Client: The target is the nucleoside triphosphate/diphosphate phosphatase of Staphylococcus aureus.

Target sequence: MVRESIPKEGENIKIQSYKHDGKIHRVWSETTILKGTDHVVIGGNDHTLVTESDGRTWITREPAIVYFHSEYWFNVICMFREDGIYYYCNLSSPFVCDEEALKYIDYDLDIKVYPNGKYHLLDEDEYEQHMNQMNYPHDIDIILRRNVDILQQWIEQKKGPFAPDFIKVWKERYKKIRQY

Starting minibinder: LNDIFLYGFYQILRYKVKDIPNVDVKYRLIKEGIEIFFFHNGEQVVKVFMDRDGKVKVEPKEGSEVAKEIVERAFS

The two are predicted to dock like this:
Amino acid sequence: MVRESIPKEGENIKIQSYKHDGKIHRVWSETTILKGTDHVVIGGNDHTLVTESDGRTWITREPAIVYFHSEYWFNVICMFREDGIYYYCNLSSPFVCDEEALKYIDYDLDIKVYPNGKYHLLDEDEYEQHMNQMNYPHDIDIILRRNVDILQQWIEQKKGPFAPDFIKVWKERYKKIRQY
Amino acid sequence: LNDIFLYGFYQILRYKVKDIPNVDVKYRLIKEGIEIFFFHNGEQVVKVFMDRDGKVKVEPKEGSEVAKEIVERAFS
């Protein structure tokens, strides 16, 4: 029996994403928890091993802050590159965290946000294909389309992980917690 | 049906009732499937069970108007 838990600050966890059919999509081997509540989980990672669905692995090359919310059907990865901050936003189920990992279902759609604030909704073709192949309930499409709108509003309003102070605070906390 | 599919079902139901005031939704994964509990003001008013074959059983508290509303929204 798997029980939901709240991850503790300083804990290193695995992040496991799945597709709707229950197959593993992508795994991040180590993420350090910076904040853990029943509504929001914030983590940091850098040079962590990523395993893709086909078993290929690679190692991340820049620090990232990850944001999960228990009510919204998206999660946000803030990546710190030389030319600025990029956001990769996955349309997803809300997360669950258990003894094994922080887990969510990836629903194909992504929004990429560039350092200049421009953003693009990506992978609509993949979404439509997977929706048909995996028989997504109609409710999933309704929920995901609404959450695309919410996410776009967050980006435009600089809310949550897109707020200027969010990056400043959590980047500094990650630096401090990983000192060695 | 694996645990991830059952969890997805829980998240759909939870989303569909999110605007009903004072409703909390909890779940428990067991060998046979997923149990989903709907509480209104701390009192359990609906239980939903989905087994690993996808068969759903719904148990609303008899005489509860909010249980009726929960079921109507969750399965609309």

All structures and binding outcomes here are predicted rather than measured.

The first candidate is L29E, in the binder's first strand. How does it fare?

Consultant: L29 only grazes the target's M1 and V2. The change underperforms the starting design in silico. Glutamate finds no lasting contact, and its charge may be a poor match for those nonpolar neighbours. The start remains the incumbent.

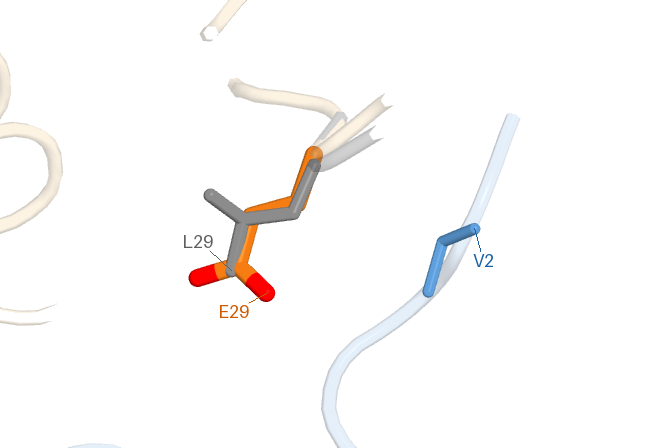
L29E beside target V2, with the old side chain gray, the new one orange and target residues blue. Each close-up shows one of several predicted models, with close polar atoms joined by dashes; the text follows the consensus of the predictions, so the two can differ.

Client: What about R28K, next door?

Consultant: R28 rests against the target's M1. This candidate comes out about level with the incumbent, so arginine stays. Lysine has no stable contact with the target, which suggests that touching M1 from here is worth little.

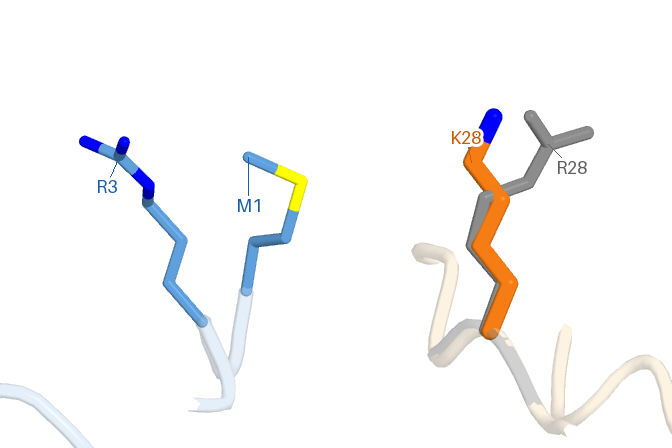
R28K with target M1 and R3.

Client: And Y7A, in the binder's first helix?

Consultant: Y7 lies against target V96 and hydrogen-bonds to the backbone of P94 and F95. In silico, alanine underperforms by a wide margin. It hardly reaches V96, and the pose shifts: binder I4 loses target G22 and binder Y15 loses target W73, while binder R14 settles against target E71. Position 7 probably needs some bulk to seat the helix.

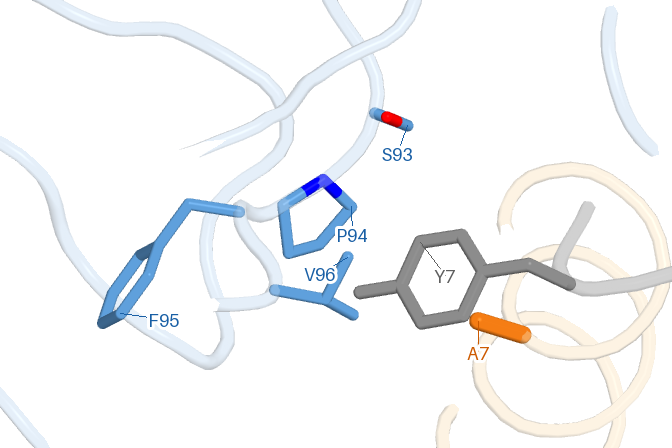
Y7A with target S93, P94, F95 and V96.

Client: What does Q11F do, a turn further along?

Consultant: Q11 sits against the target's W73 and P94. The candidate outperforms the incumbent in silico and takes its place. Phenylalanine keeps both contacts and adds S93, F95 and V96. Binder Y7 loses its hydrogen bonds to the target backbone, and binder R14 its salt bridge to target E71, but covering this largely nonpolar patch with a ring appears to outweigh those losses.

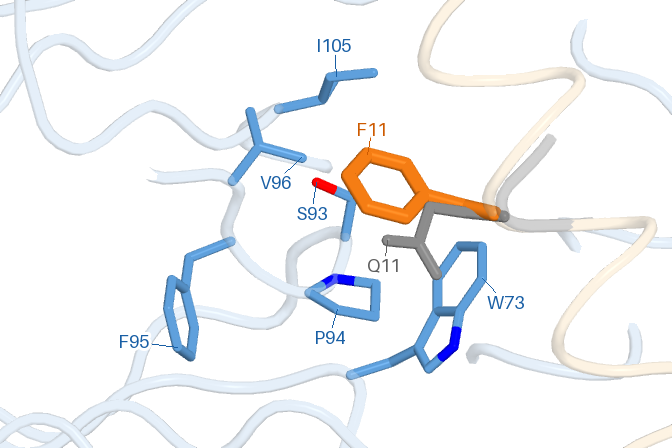
Q11F with target W73, S93, P94, F95, V96 and I105.

Client: With F11 carried forward, how does R14M compare?

Consultant: R14, on the same helix, hydrogen-bonds to the backbone of target S70. The predictions show a near tie, and R14 stays. Methionine leans on target P94 instead, while binder Y10 picks up target V96. The nonpolar contacts may compensate for the missing bond.

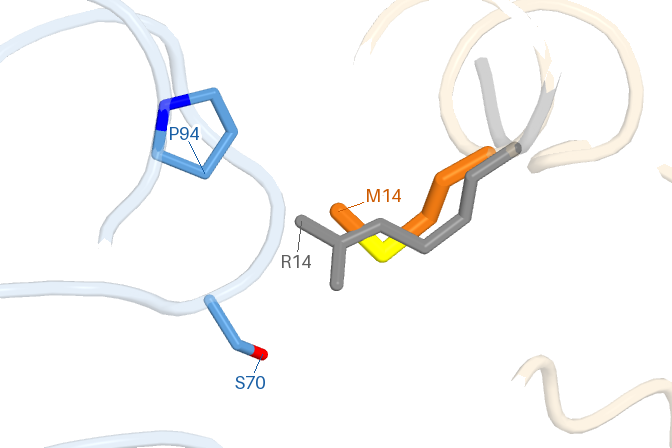
R14M with target S70 and P94.

Client: And R14E at that position?

Consultant: Again the starting point is arginine's bond to target S70. This change underperforms in silico. Glutamate merely brushes S70, and binder N2 loses its hydrogen bond to target D21. Since methionine does without the S70 bond, the likelier problem is a negative charge near the target's E71.

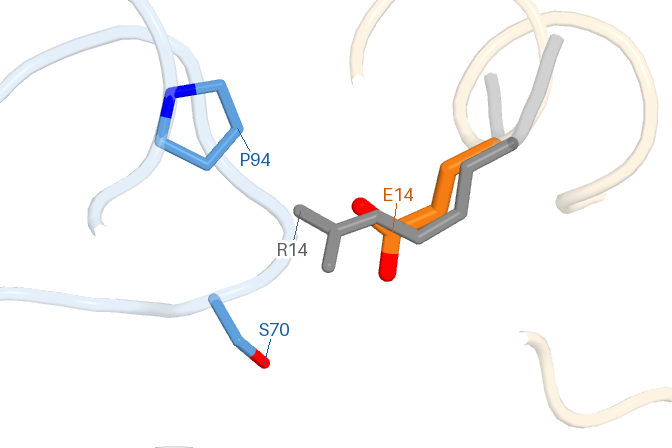
R14E with target S70 and P94.

Client: How about I12A, also in the first helix?

Consultant: I12 presses against I140 in a target helix. Alanine heavily underperforms the incumbent in silico. It makes only glancing contact with target W73 and I143, and is presumably too small to fill this hydrophobic space.

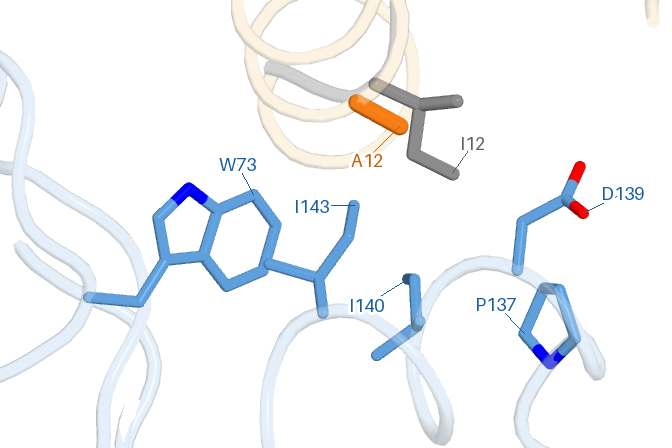
I12A with target W73, P137, D139, I140 and I143.

Client: What happens with N2L, in the loop before that helix?

Consultant: N2 hydrogen-bonds to the backbone of target D21. The candidate underperforms sharply in silico. Leucine does meet target Y18 and forms a backbone-to-backbone bond with G22, which binder L1 now touches too, but binder F11 loses target F95. The additions may fail to replace a polar side chain at this target loop, though the contacts don't readily explain so large a drop.

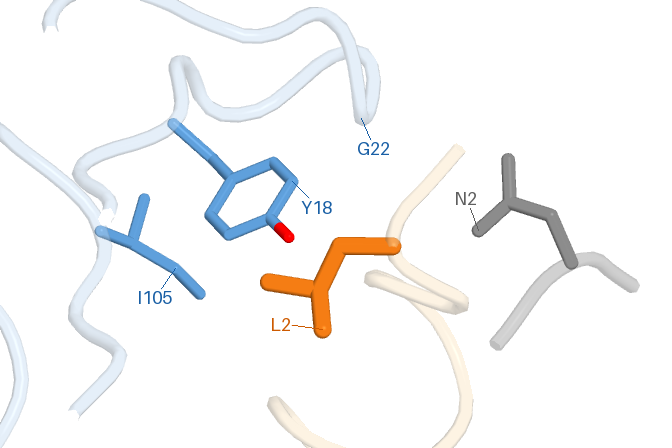
N2L with target Y18, G22 and I105, the old binder overlaid on the new pose.

Client: Back in the first strand, does I30V matter?

Consultant: I30 just skims target M1. The computed outcome is essentially unchanged, and the incumbent stands. Valine skims M1 too, so the extra carbon of isoleucine seems to add little.

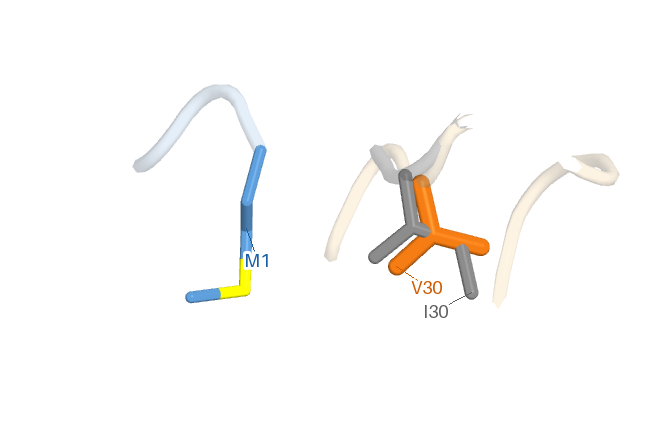
I30V with target M1.

Client: And Y27F, on the same strand?

Consultant: In the incumbent, Y27 lies against target E4 and V96. The two designs are about even in silico, so tyrosine stays. Phenylalanine keeps both contacts, implying that the hydroxyl is dispensable.

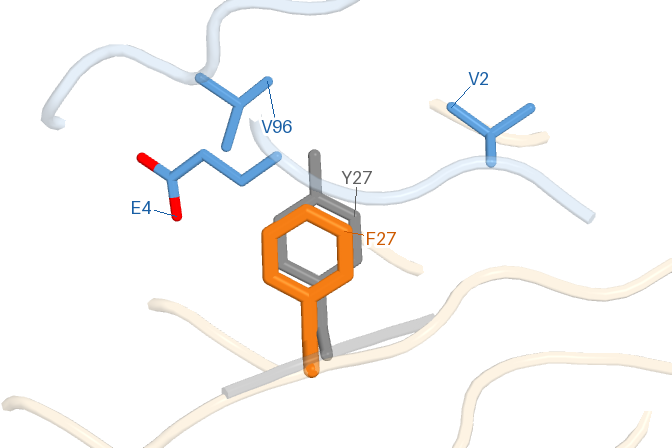
Y27F with target V2, E4 and V96.

Client: What about F5Q, early in the first helix?

Consultant: F5 has no consistent contact with the target. In silico the change outperforms the incumbent, which now becomes Q11F+F5Q. Glutamine rests against target D21. A polar amide plausibly suits that acidic loop residue better than an unengaged hydrophobic ring does.

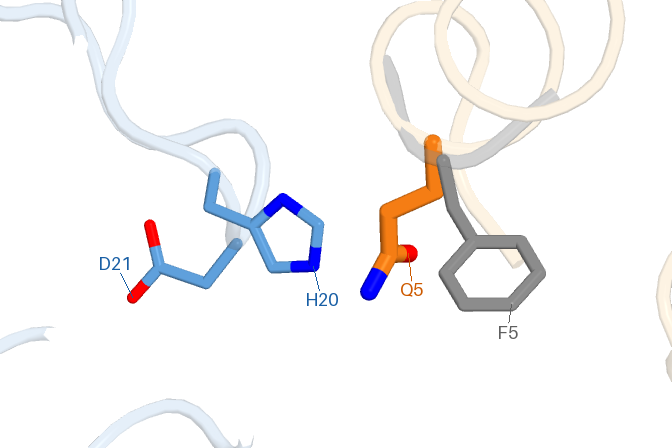
F5Q with target H20 and D21.

Client: On that background, how does R28W do?

Consultant: R28 still touches target M1 from the binder's strand. Tryptophan performs much like the incumbent in silico and is not kept. It contacts target M1 and R3, while binder Y27 gains R3 and binder I30 gains M1. Extra contact with the target's N-terminal segment seems to bring little, perhaps because chain ends tend to be mobile.

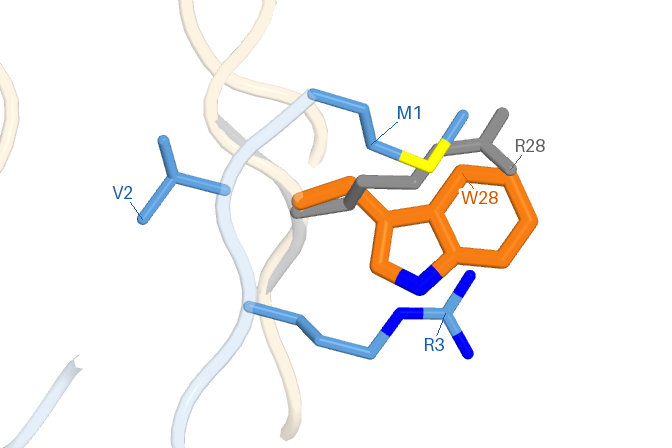
R28W with target M1, V2 and R3.

Client: What of I12L, back on the helix?

Consultant: I12 is the residue against target I140. The result is a draw in silico, and isoleucine stays. Leucine lightly touches target W73, D139, I140 and I143. Set beside alanine, this suggests that hydrophobic volume counts for more here than one particular contact.

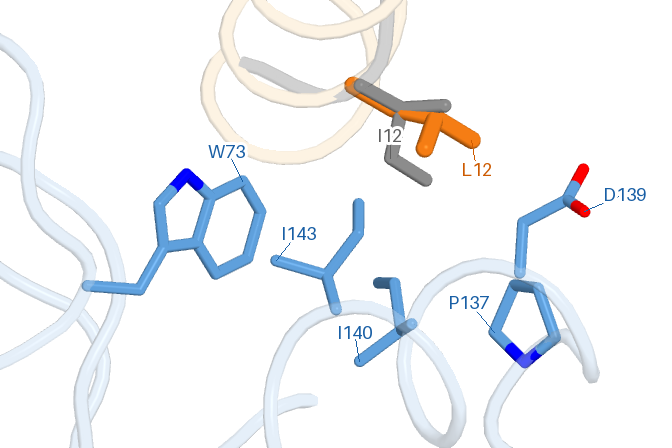
I12L with target W73, P137, D139, I140 and I143.

Client: And the same exchange near the start of the helix, I4L?

Consultant: I4 nestles against target Y18, G22 and I105. This candidate greatly underperforms in silico. Leucine keeps Y18 and I105 but loses G22. Binder Q5 also loses target D21, and binder F11 loses target F95 and I105, although binder I12 gains target D139. As the two side chains are the same size, isoleucine's branching close to the backbone probably provides a fit on which other helix contacts depend.

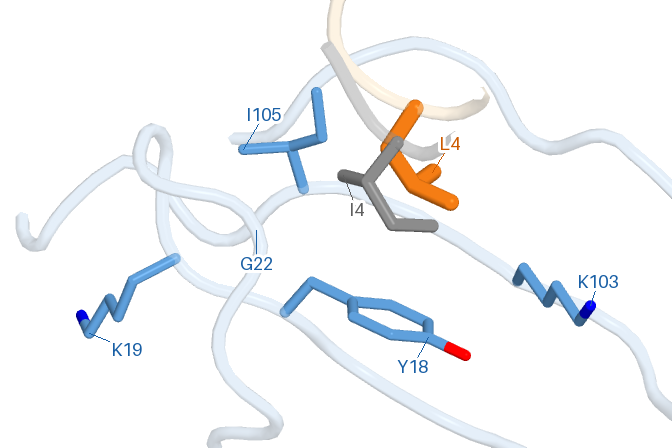
I4L with target Y18, K19, G22, K103 and I105.

Client: How does N2R fare in the binder's opening loop?

Consultant: N2 still bonds to the backbone of target D21. Arginine roughly matches it in silico, leaving the incumbent in place. It lies against target G22 and hydrogen-bonds to that backbone. Binder Q5 gains a bond to the D21 backbone and contact with G22, while binder F11 loses target I105. Unlike leucine, both asparagine and arginine have side chains that can donate hydrogen bonds, which may be what this loop calls for.

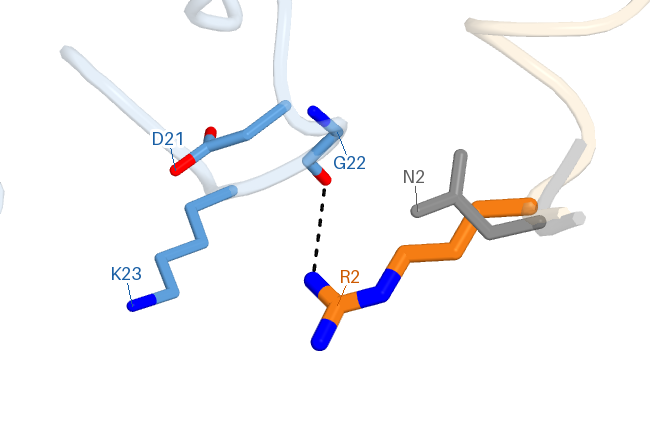
N2R with target D21, G22 and K23.

Client: What does R14K do on the helix?

Consultant: R14 holds its hydrogen bond to the target's S70 backbone. There is no appreciable difference in silico, and arginine is retained. Lysine makes the same bond and carries the same charge, which likely makes the two interchangeable.

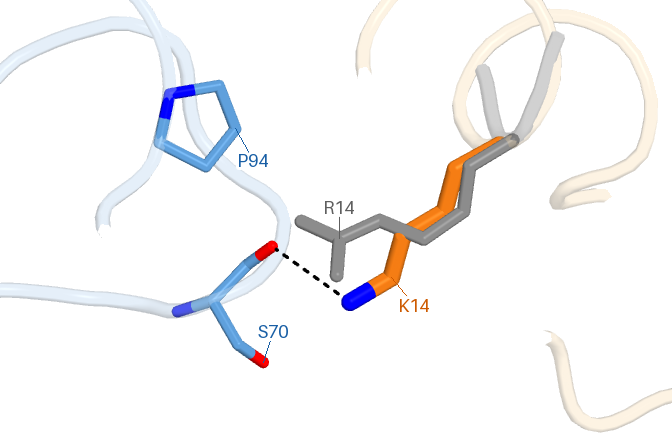
R14K with target S70 and P94.

Client: And Y7I?

Consultant: In the incumbent's helix, Y7 rests on target V96 without its original hydrogen bonds. The candidate is on a par in silico, so Y7 stays. Isoleucine also rests on V96; binder I12 gains target D139, and binder F11 loses target I105. Alanine's result comes from the earlier background, but together they suggest a need for hydrophobic bulk, with the ring optional once F11 is present.

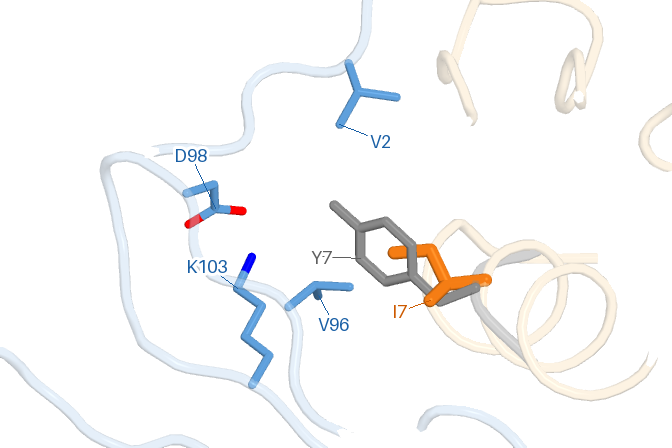
Y7I with target V2, V96, D98 and K103.

Client: What about F11K, in the same helix?

Consultant: F11 now covers target W73, S93, P94, F95, V96 and I105. Lysine underperforms the incumbent in silico. It keeps only W73 and P94. Binder R14 loses its bond to target S70, and binder Y27 loses target V96. At the target loop, binder N2 switches its bond from D21 to G22, while binder Q5 bonds to the D21 backbone and touches G22. A flexible, charged chain probably cannot cover the nonpolar patch as the ring does.

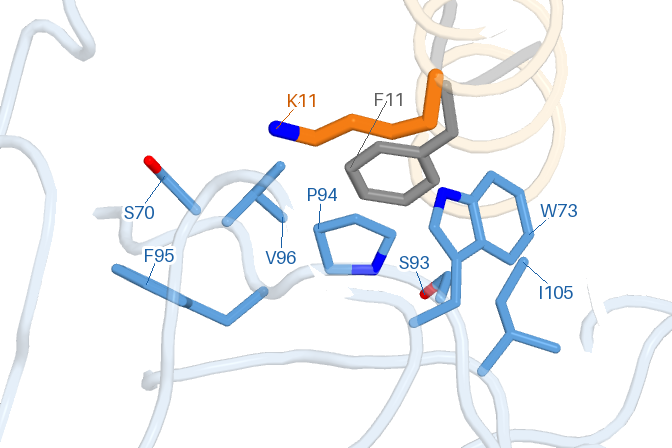
F11K with target S70, W73, S93, P94, F95, V96 and I105.

Client: Which design ranks highest overall?

Consultant: Q11F+F5Q, which far outperforms the start in silico and has a confidently predicted interface.

Its sequence: LNDIQLYGFYFILRYKVKDIPNVDVKYRLIKEGIEIFFFHNGEQVVKVFMDRDGKVKVEPKEGSEVAKEIVERAFS

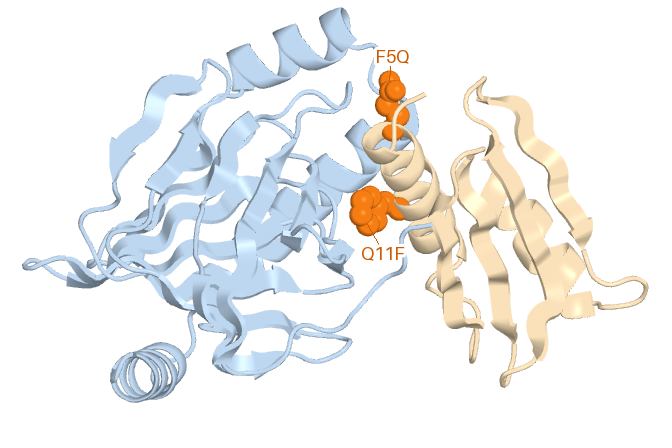
The whole final complex, with the target pale blue, the binder pale orange and the side chains changed by Q11F+F5Q as orange spheres.

Client: So what does this target want from a binder?

Consultant: The predictions favor a helix with a well-fitted hydrophobic face, carried by binder positions 4, 7, 11 and 12. At 11, they prefer phenylalanine to glutamine or lysine over the target patch around W73 and P94. At 4, shape appears critical, with isoleucine against target Y18, G22 and I105. Positions 7 and 12 seem to need bulk but allow a choice: tyrosine or isoleucine against target V96, and isoleucine or leucine near target I140. Binder Y15 meets target W73 and I143, and binder K16 forms a salt bridge with target D139, but no candidate tests either.

Beside the target's D21 and G22, the predictions favor polar residues: asparagine or arginine at binder position 2, and glutamine at 5. Position 14 accepts arginine, lysine or methionine. The binder's strand tolerates the changes at 27, 28 and 30 without gaining from them, and L29 pairs backbone to backbone with target V2.

For predicted binding, avoid above all alanine at 7 or 12 and leucine at 2 or 4, and also lysine at 11 and glutamate at 14 or 29.